# Designing a minibinder for a VapC family toxin

The target is a type II toxin-antitoxin system VapC family toxin from the DPANN group.

Target sequence: MSVNKIVIDTDIFIDYLRGWPNAKSFFEKIESTHIFFSAVTEAEILSGKECSKPERIKGAFEILSRGTKIPVDNRIAKFSGYLRRTYDVEVVSDAIIAATALVMKAKLITRNLKDFKKIKEISVEAPY

Starting binder: EEESELSPGSPLARRYRILRLMLKLHREANGEEPTAAEKKMIARADRLATPDEVEAAKVIMAN

Structure prediction before any mutation:
Amino acid sequence: MSVNKIVIDTDIFIDYLRGWPNAKSFFEKIESTHIFFSAVTEAEILSGKECSKPERIKGAFEILSRGTKIPVDNRIAKFSGYLRRTYDVEVVSDAIIAATALVMKAKLITRNLKDFKKIKEISVEAPY
Amino acid sequence: EEESELSPGSPLARRYRILRLMLKLHREANGEEPTAAEKKMIARADRLATPDEVEAAKVIMAN
């Protein structure tokens, strides 16, 4: 039996931080699932509008603390580069997130199916 | 698959093969069994890859 691992894309965390009910329901539904996210997702969240105020920063780390942060190590960097060139992944952070899912043997959860579904080596699903 | 329509010598076909050989090497190095979908892609890459493509994957993954 395979281990059910998921990697959560940045956009899902942003939806949650914006108070979108579908994102809240999603995180409640997967409470018992092993959740992973890329260190690059943390960088994107911290650099975005959702962390402009102190109370939002704490909330960002509270939701991120429910998952395991995966560093961008040598293997993820190599796969990121080759995925990007093979599939013409325009945004380097998307290639890193895809490579994280690949290395972890995890399903990628994202609303951005258009950009990720072309990458044949990963499993991609929209949560809502 | 669109991949199956590519000339074996095309740059894109070469990229697919090198990527899948990198994946094979990664799973082996970590003692991990590839998924069923990965096994199919790796088997195709193993069958079609040239010696220089095998070497390229090895060089990338060793450094």
């Amino acid at each position: 039996m395979s281990v059910n691992k998921i990697v959560i894309d940045t956009d899902i965390f942003i939806d949650y931080l914006r108070g979108w009910p579908n994102a809240k329901s999603f995180f409640e539904k997967i409470e018992s699932t092993h959740i992973f996210f890329s260190a690059v997702t943390e960088a994107e969240i911290l650099s975005g509008k959702e962390c402009s105020k102190p109370e939002r920063i704490k909330g960002a780390f509270e939701i991120l603390s429910r998952g395991t942060k995966i560093p961008v190590d040598n293997r993820i960097a190599k796969f990121s580069g080759y995925l990007r060139r093979t599939y013409d992944v325009e945004v380097v952070s998307d290639a890193i997130i895809a490579a994280t899912a690949l290395v972890m043997k995890a399903k990628l959860i994202t609303r951005n199916l258009k950009d990720f579904k072309k990458i044949k080596e990963i499993s991609v699903e929209a949560p809502y | 698959e669109e991949e199956s329509e590519l000339s074996p010598g095309s740059p894109l076909a070469r990229r697919y093969r090198i990527l899948r050989l990198m994946l094979k090497l990664h799973r082996e190095a970590n003692g991990e069994e590839p998924t069923a979908a990965e096994k199919k892609m790796i088997a195709r890459a193993d069958r079609l890859a040239t010696p220089d493509e095998v070497e390229a994957a090895k060089v990338i993954m060793a450094n």

All structures and outcomes here come from a predictive model, with no binding measured.

## The first helix and its neighbors

Round 1. Binder Arg15 lies against target Arg85 and Thr86, Ile18 against target Tyr82, and Ala29 has no steady partner. What do R15E, I18S and A29W do?

Prediction: The variant ranks far lower, with no reliable pose. Glutamate should relieve repulsion from Arg85, but losing nonpolar contact with Tyr82 may cost more.

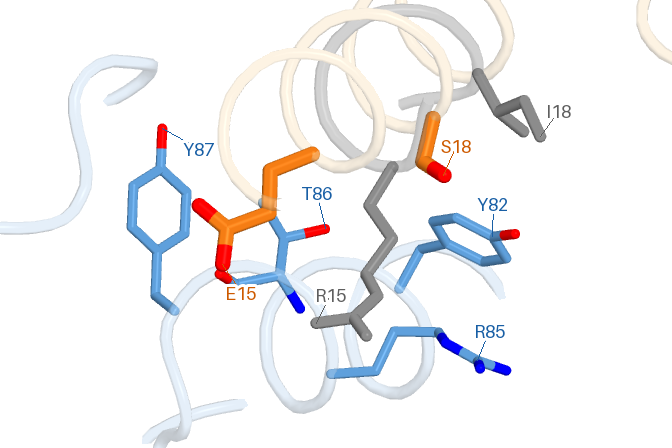
R15E and I18S overlaid on the earlier pose near target Tyr82 and Arg85, with old side chains gray, new ones orange and target residues blue. Here and below, any dashes link polar atoms that lie close in one sampled model; the text goes by what most predictions agree on, which may be fewer bonds.

Round 2. Binder His26 touches target Arg75 and Phe79, Ile60 meets target Lys78 and Tyr82, and Ala37 lacks a partner. How do H26V, A37R and I60H fare?

Prediction: The modelled interaction gets stronger, and this becomes the reference. Val26 keeps the old contacts, Arg37 hydrogen-bonds to the target's Lys120 backbone, and His60 adds a hydrogen bond to Tyr82. These polar links plausibly share the credit.

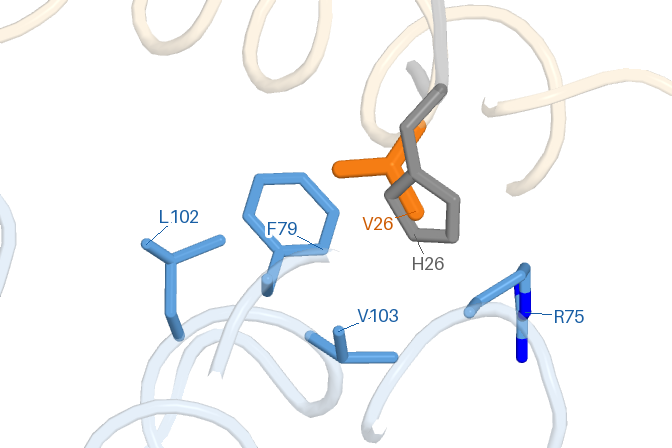
H26V beside target Arg75 and Phe79.

Round 3. Binder Glu1 grazes target Lys120, Leu23 rests on target Leu102, and Met41 on target Lys120 and Glu121. What follows from E1N, L23I and M41L?

Prediction: The design ranks lower. Asn1 hydrogen-bonds to Lys120 and Ile23 adds target Phe79 and Glu121, but Leu41 hardly reaches the target. Polar links lost elsewhere, to target Tyr87, Val103 and Lys5, may outweigh the gains.

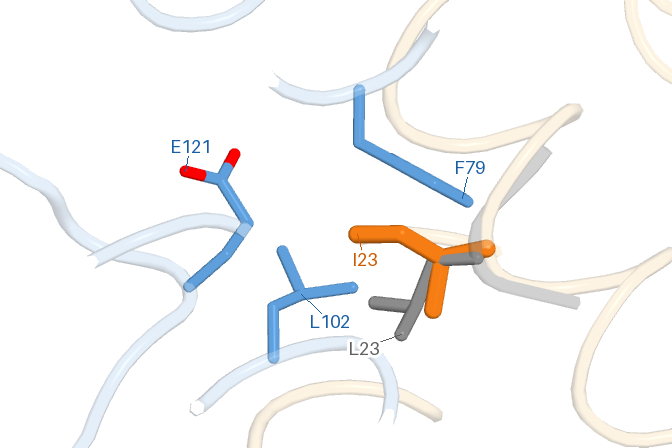
L23I among target Phe79, Leu102 and Glu121.

Round 4. Binder Val26 contacts target Arg75 and Phe79, while Glu32 touches target Lys105 and forms a salt bridge with target Lys5. Do V26L and E32D help?

Prediction: The calculation disfavors the pair. Leu26 gains target Val103, but Asp32 loses the salt bridge, probably being too short. Hydrogen bonds to target Tyr82, Tyr87 and Val103 also disappear.

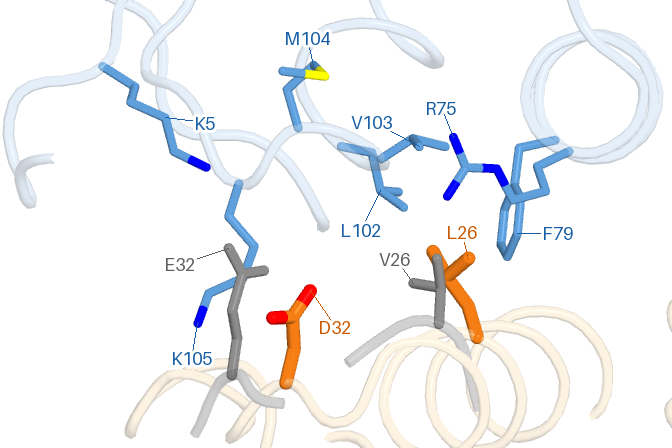
V26L and E32D near target Lys5, Phe79, Val103 and Lys105.

## The surface around target Tyr82

Round 5. Binder Glu3 brushes target Lys120, Arg15 meets target Tyr82 and Arg85, Ile18 also meets Tyr82, and Leu23 touches target Leu102. What about E3R, R15E, I18V and L23A?

Prediction: A much weaker binder is expected, and no dependable pose emerges. Shrinking two hydrophobic side chains likely leaves gaps.

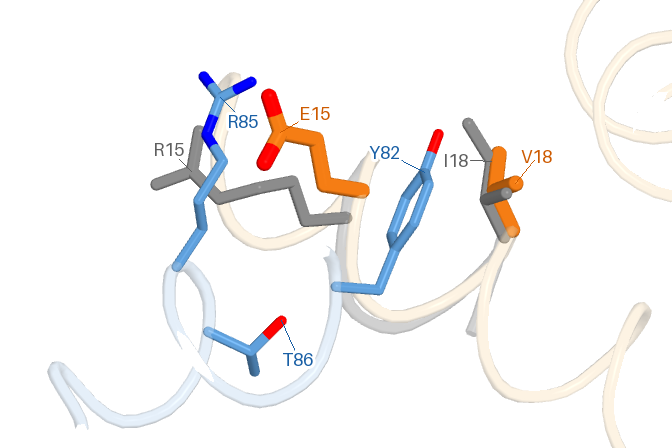
R15E and I18V superimposed on the reference pose by target Tyr82 and Arg85.

Round 6. Binder Tyr16 lies on target Thr86 and Tyr87. Arg20 bonds to target Tyr87 and Glu121, Asn30 to target Arg75 and Val103, and Ala62 is unengaged. How do Y16H, R20M, N30D and A62R compare?

Prediction: They are strongly deleterious together. His16 hydrogen-bonds to Glu121, Asp30 pairs with Arg75, and Arg62's backbone bonds to target Lys78. However, uncharged Met20 loses the Glu121 salt bridge and packing on Thr86 thins, which may explain the drop.

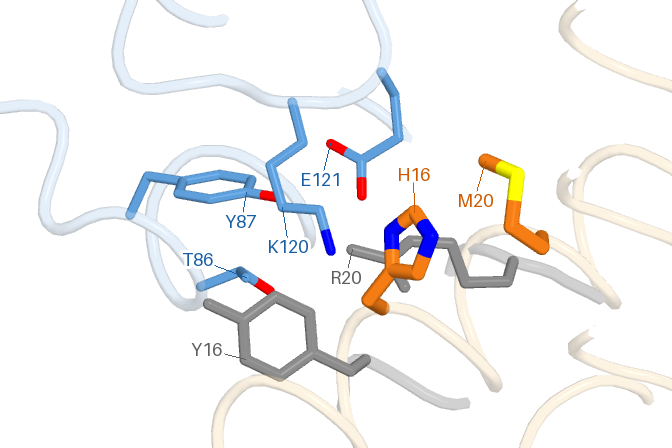
Y16H and R20M near target Thr86, Tyr87 and Glu121.

Round 7. Binder Leu19 nestles among target Phe79, Tyr82, Leu83, Thr86 and Glu121. Val26 and Met61 touch target Arg75 and Phe79, and His60 bonds to target Lys78 and Tyr82. What do L19V, V26R, H60D and M61Y bring?

Prediction: The ranking falls steeply, and the model cannot place the binder with confidence. Valine may underfill the hydrophobic patch, while Arg26 could repel Arg75.

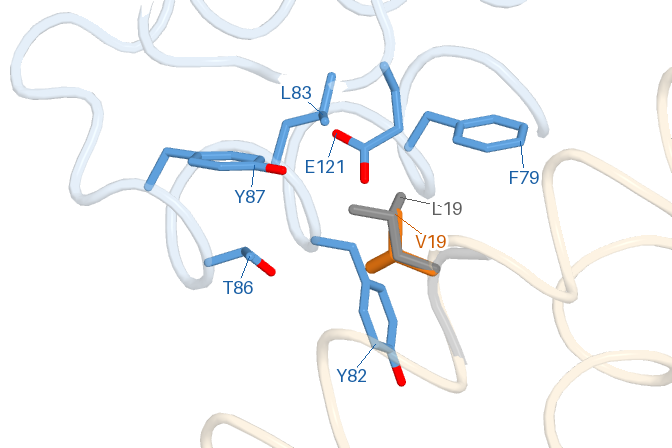
L19V laid over the reference pose among target Phe79, Tyr82, Leu83 and Thr86.

Round 8. Binder Arg15, Ile18 and His60 all touch target Tyr82, and Glu3 skims target Lys120. What is the effect of E3W, R15F, I18M and H60R?

Prediction: The set is heavily disfavored and its pose uncertain. Changing three neighbors of Tyr82 at once may spoil the fit around its ring.

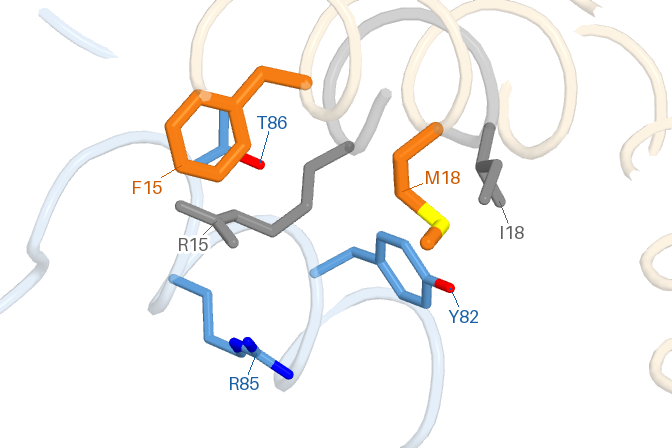
R15F and I18M overlaid on the reference pose by target Tyr82 and Arg85.

Round 9. On the target, binder Arg15 contacts Tyr82 and Arg85, Tyr16 contacts Thr86 and Tyr87, Glu32 pairs with Lys5, and Met61 meets Arg75 and Phe79. How do R15I, Y16L, E32L and M61W rank?

Prediction: Far lower, without a trustworthy pose. Leucine cannot form a salt bridge and tryptophan may crowd Phe79, but the cause remains unresolved.

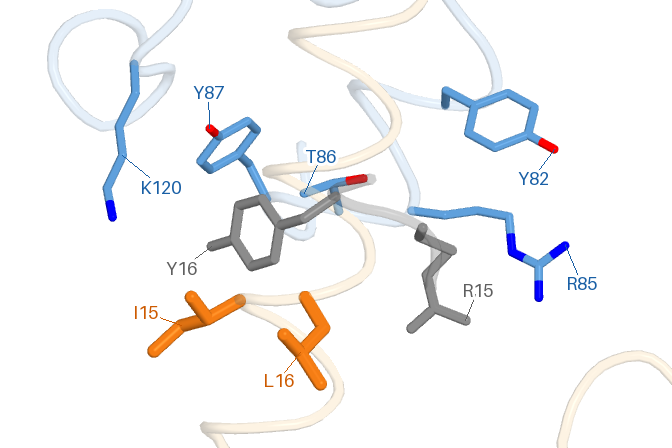
Y16L and R15I superimposed on the reference pose near target Arg85, Thr86 and Tyr87.

## Target Phe79 and the loop at Glu121

Round 10. Binder Val26 sits against target Arg75 and Phe79, and Met41 against target Lys120 and Glu121. Asn63 grazes target Asn74, and Glu53 has no partner. What do V26F, M41L, E53D and N63Q do?

Prediction: The calculation favors them, giving a new reference. Phe26 adds target Val103, Leu41 keeps methionine's contacts, Asp53 stays free and Gln63 brushes target Lys78. Binder Arg37 spreads onto target Glu121 and Ile122. An aromatic ring may suit Phe79, but reaching Val103 cannot be the whole explanation, since Leu26 does so too.

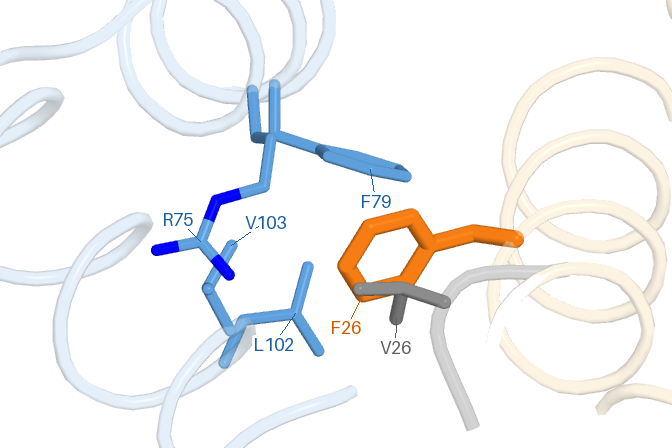
V26F beside target Arg75, Phe79 and Val103.

Round 11. Binder Tyr16 rests on target Thr86 and Tyr87, and Leu23 on target Leu102. What happens with Y16I and L23I?

Prediction: A stronger binder is expected, and both substitutions join the reference. Ile16 makes only glancing contacts, while Ile23 reaches Leu102 plus target Phe79 and Glu121. Its branched shape may fit well here, although L23I and M41L both appear in round 3's lower-ranked variant, so context seems to matter.

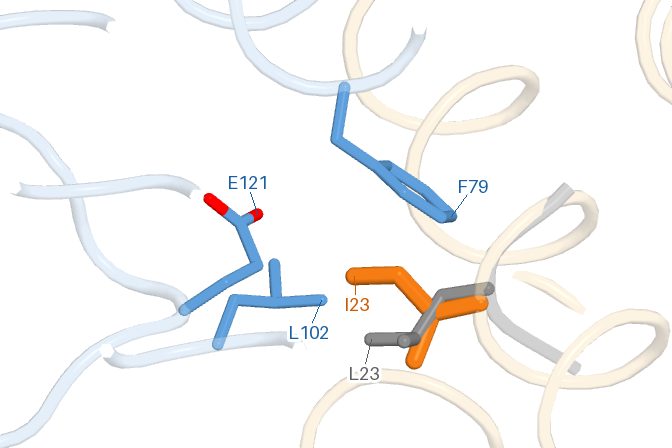
L23I against target Phe79, Leu102 and Glu121.

Round 12. Binder Glu1 just reaches target Lys120, while Glu2, Ser4 and Val59 have no steady partners. Do E1N, E2D, S4R and V59R matter?

Prediction: The design ranks higher and becomes the reference. None of the new residues holds a steady target contact, so contacts do not explain the gain.

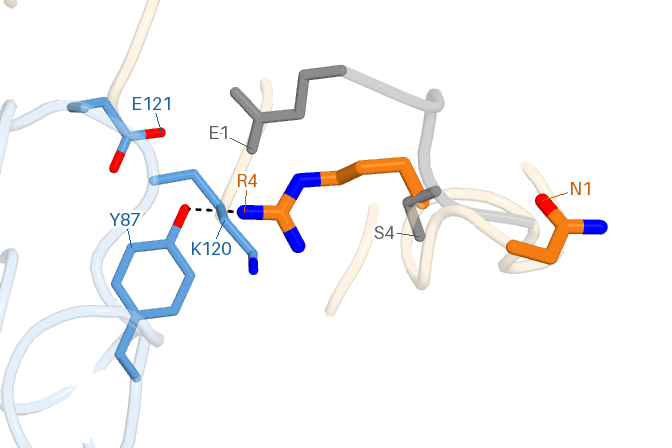
S4R and E1N with target Tyr87, Lys120 and Glu121.

Round 13. Binder Arg37 bonds to the target's Lys120 backbone and lies along Glu121, Ile122 and Ser123. Leu12 and Ile16 skim target Thr86, and Arg4 is free. How do R4Q, L12Y, I16L and R37E fare?

Prediction: The modelled interaction weakens. Gln4 stays free, and Tyr12 and Leu16 settle against Thr86, but Glu37 disengages. Glutamate cannot donate arginine's hydrogen bond and may be repelled by Glu121.

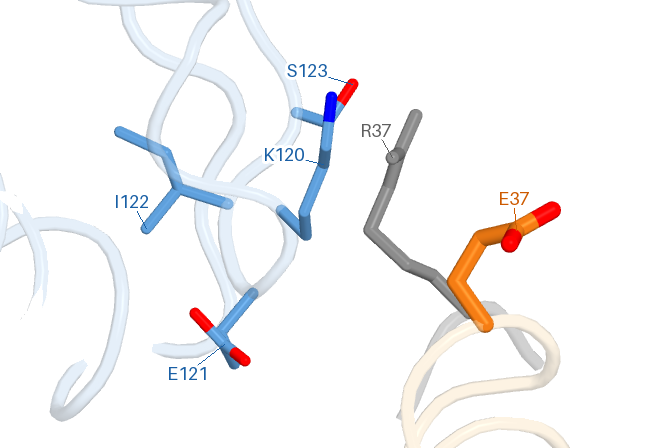
R37E near target Lys120, Glu121, Ile122 and Ser123.

## The flanks at target Arg85 and Lys105

Round 14. Binder Arg15 touches target Arg85 and Thr86, and Arg20 pairs with target Glu121. The backbones of Glu33 and Met61 bond to target Lys105 and Lys78, respectively. What about R15N, R20Y, E33W and M61L?

Prediction: The variant ranks much lower and lacks a credible pose. Removing the charge that complements Glu121 is one likely cause.

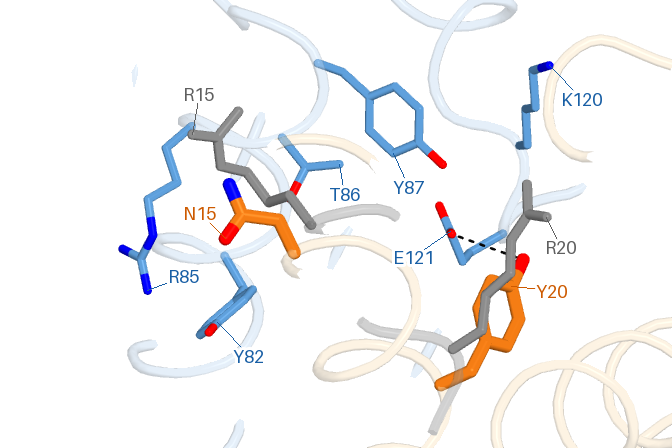
R20Y and R15N overlaid on the reference pose near target Arg85 and Glu121.

Round 15. Binder Leu12 grazes target Thr86, Arg27 hydrogen-bonds to the target's Leu102 backbone, and both Arg27 and Glu33 contact target Lys105. What do L12F, R27K and E33D do?

Prediction: Despite preserving charge, they are strongly deleterious, leaving the pose undetermined. Lysine may lack the reach and geometry for arginine's hydrogen bond.

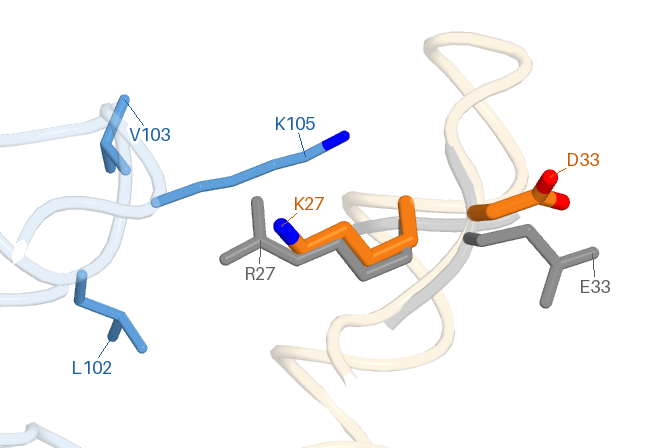
R27K and E33D laid over the reference pose by target Leu102 and Lys105.

Round 16. On the target, binder Arg15 meets Arg85 and Thr86, Arg20 pairs with Glu121, and Ile23 touches Phe79, Leu102 and Glu121. How do R15H, R20Y and I23F compare?

Prediction: A far weaker binder is expected, with no convincing pose. The salt bridge is again removed, and phenylalanine may overfill the space at position 23.

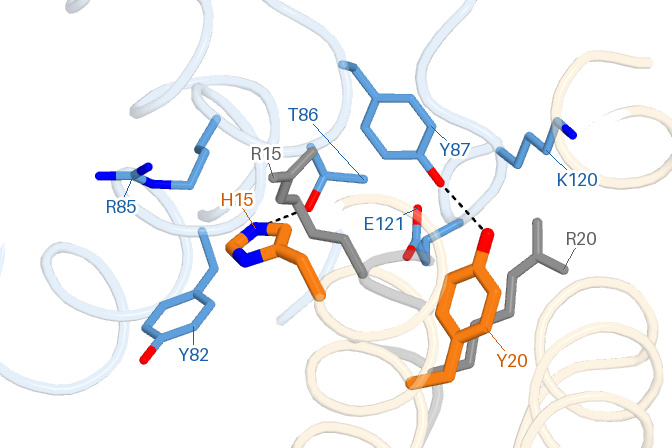
R15H and R20Y superimposed on the reference pose near target Arg85 and Glu121.

## What the target wants

The best design is that of round 12, which ranks far above the start and has a confidently predicted interface.

Final binder: NDERELSPGSPLARRIRILRLMIKLFREANGEEPTAREKKLIARADRLATPDDVEAAKRHMAQ

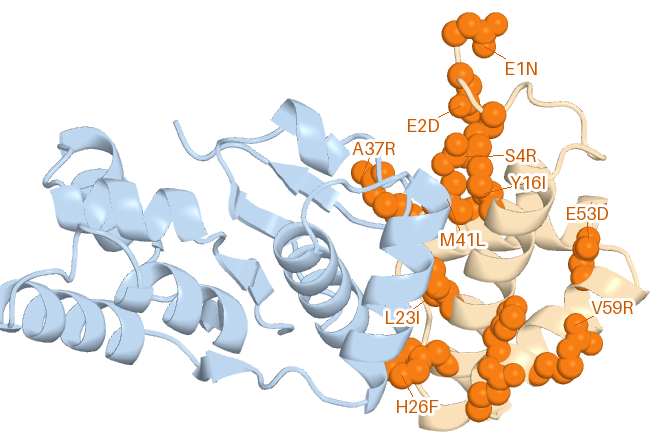
The final complex, with the target pale blue, the binder pale orange and side chains that differ from the start as orange spheres.

The predictions favor a hydrophobic core around target Phe79, supplied by binder Leu19, Met22, Ile23, Phe26 and Met61. Around it they favor polar anchors: binder Arg20 pairing with target Glu121, Arg27 and Arg37 bonding to the target backbone at Leu102 and Lys120, and His60 bonding to target Tyr82.

They disfavor variants that shrink the binder's core residues, put an aromatic ring at position 23, or replace those arginines, even with lysine at 27. Binder Arg15 also seems worth keeping despite the like charge of target Arg85, since every variant replacing it ranks far lower. Because no substitution is tested alone, each of these preferences remains an inference.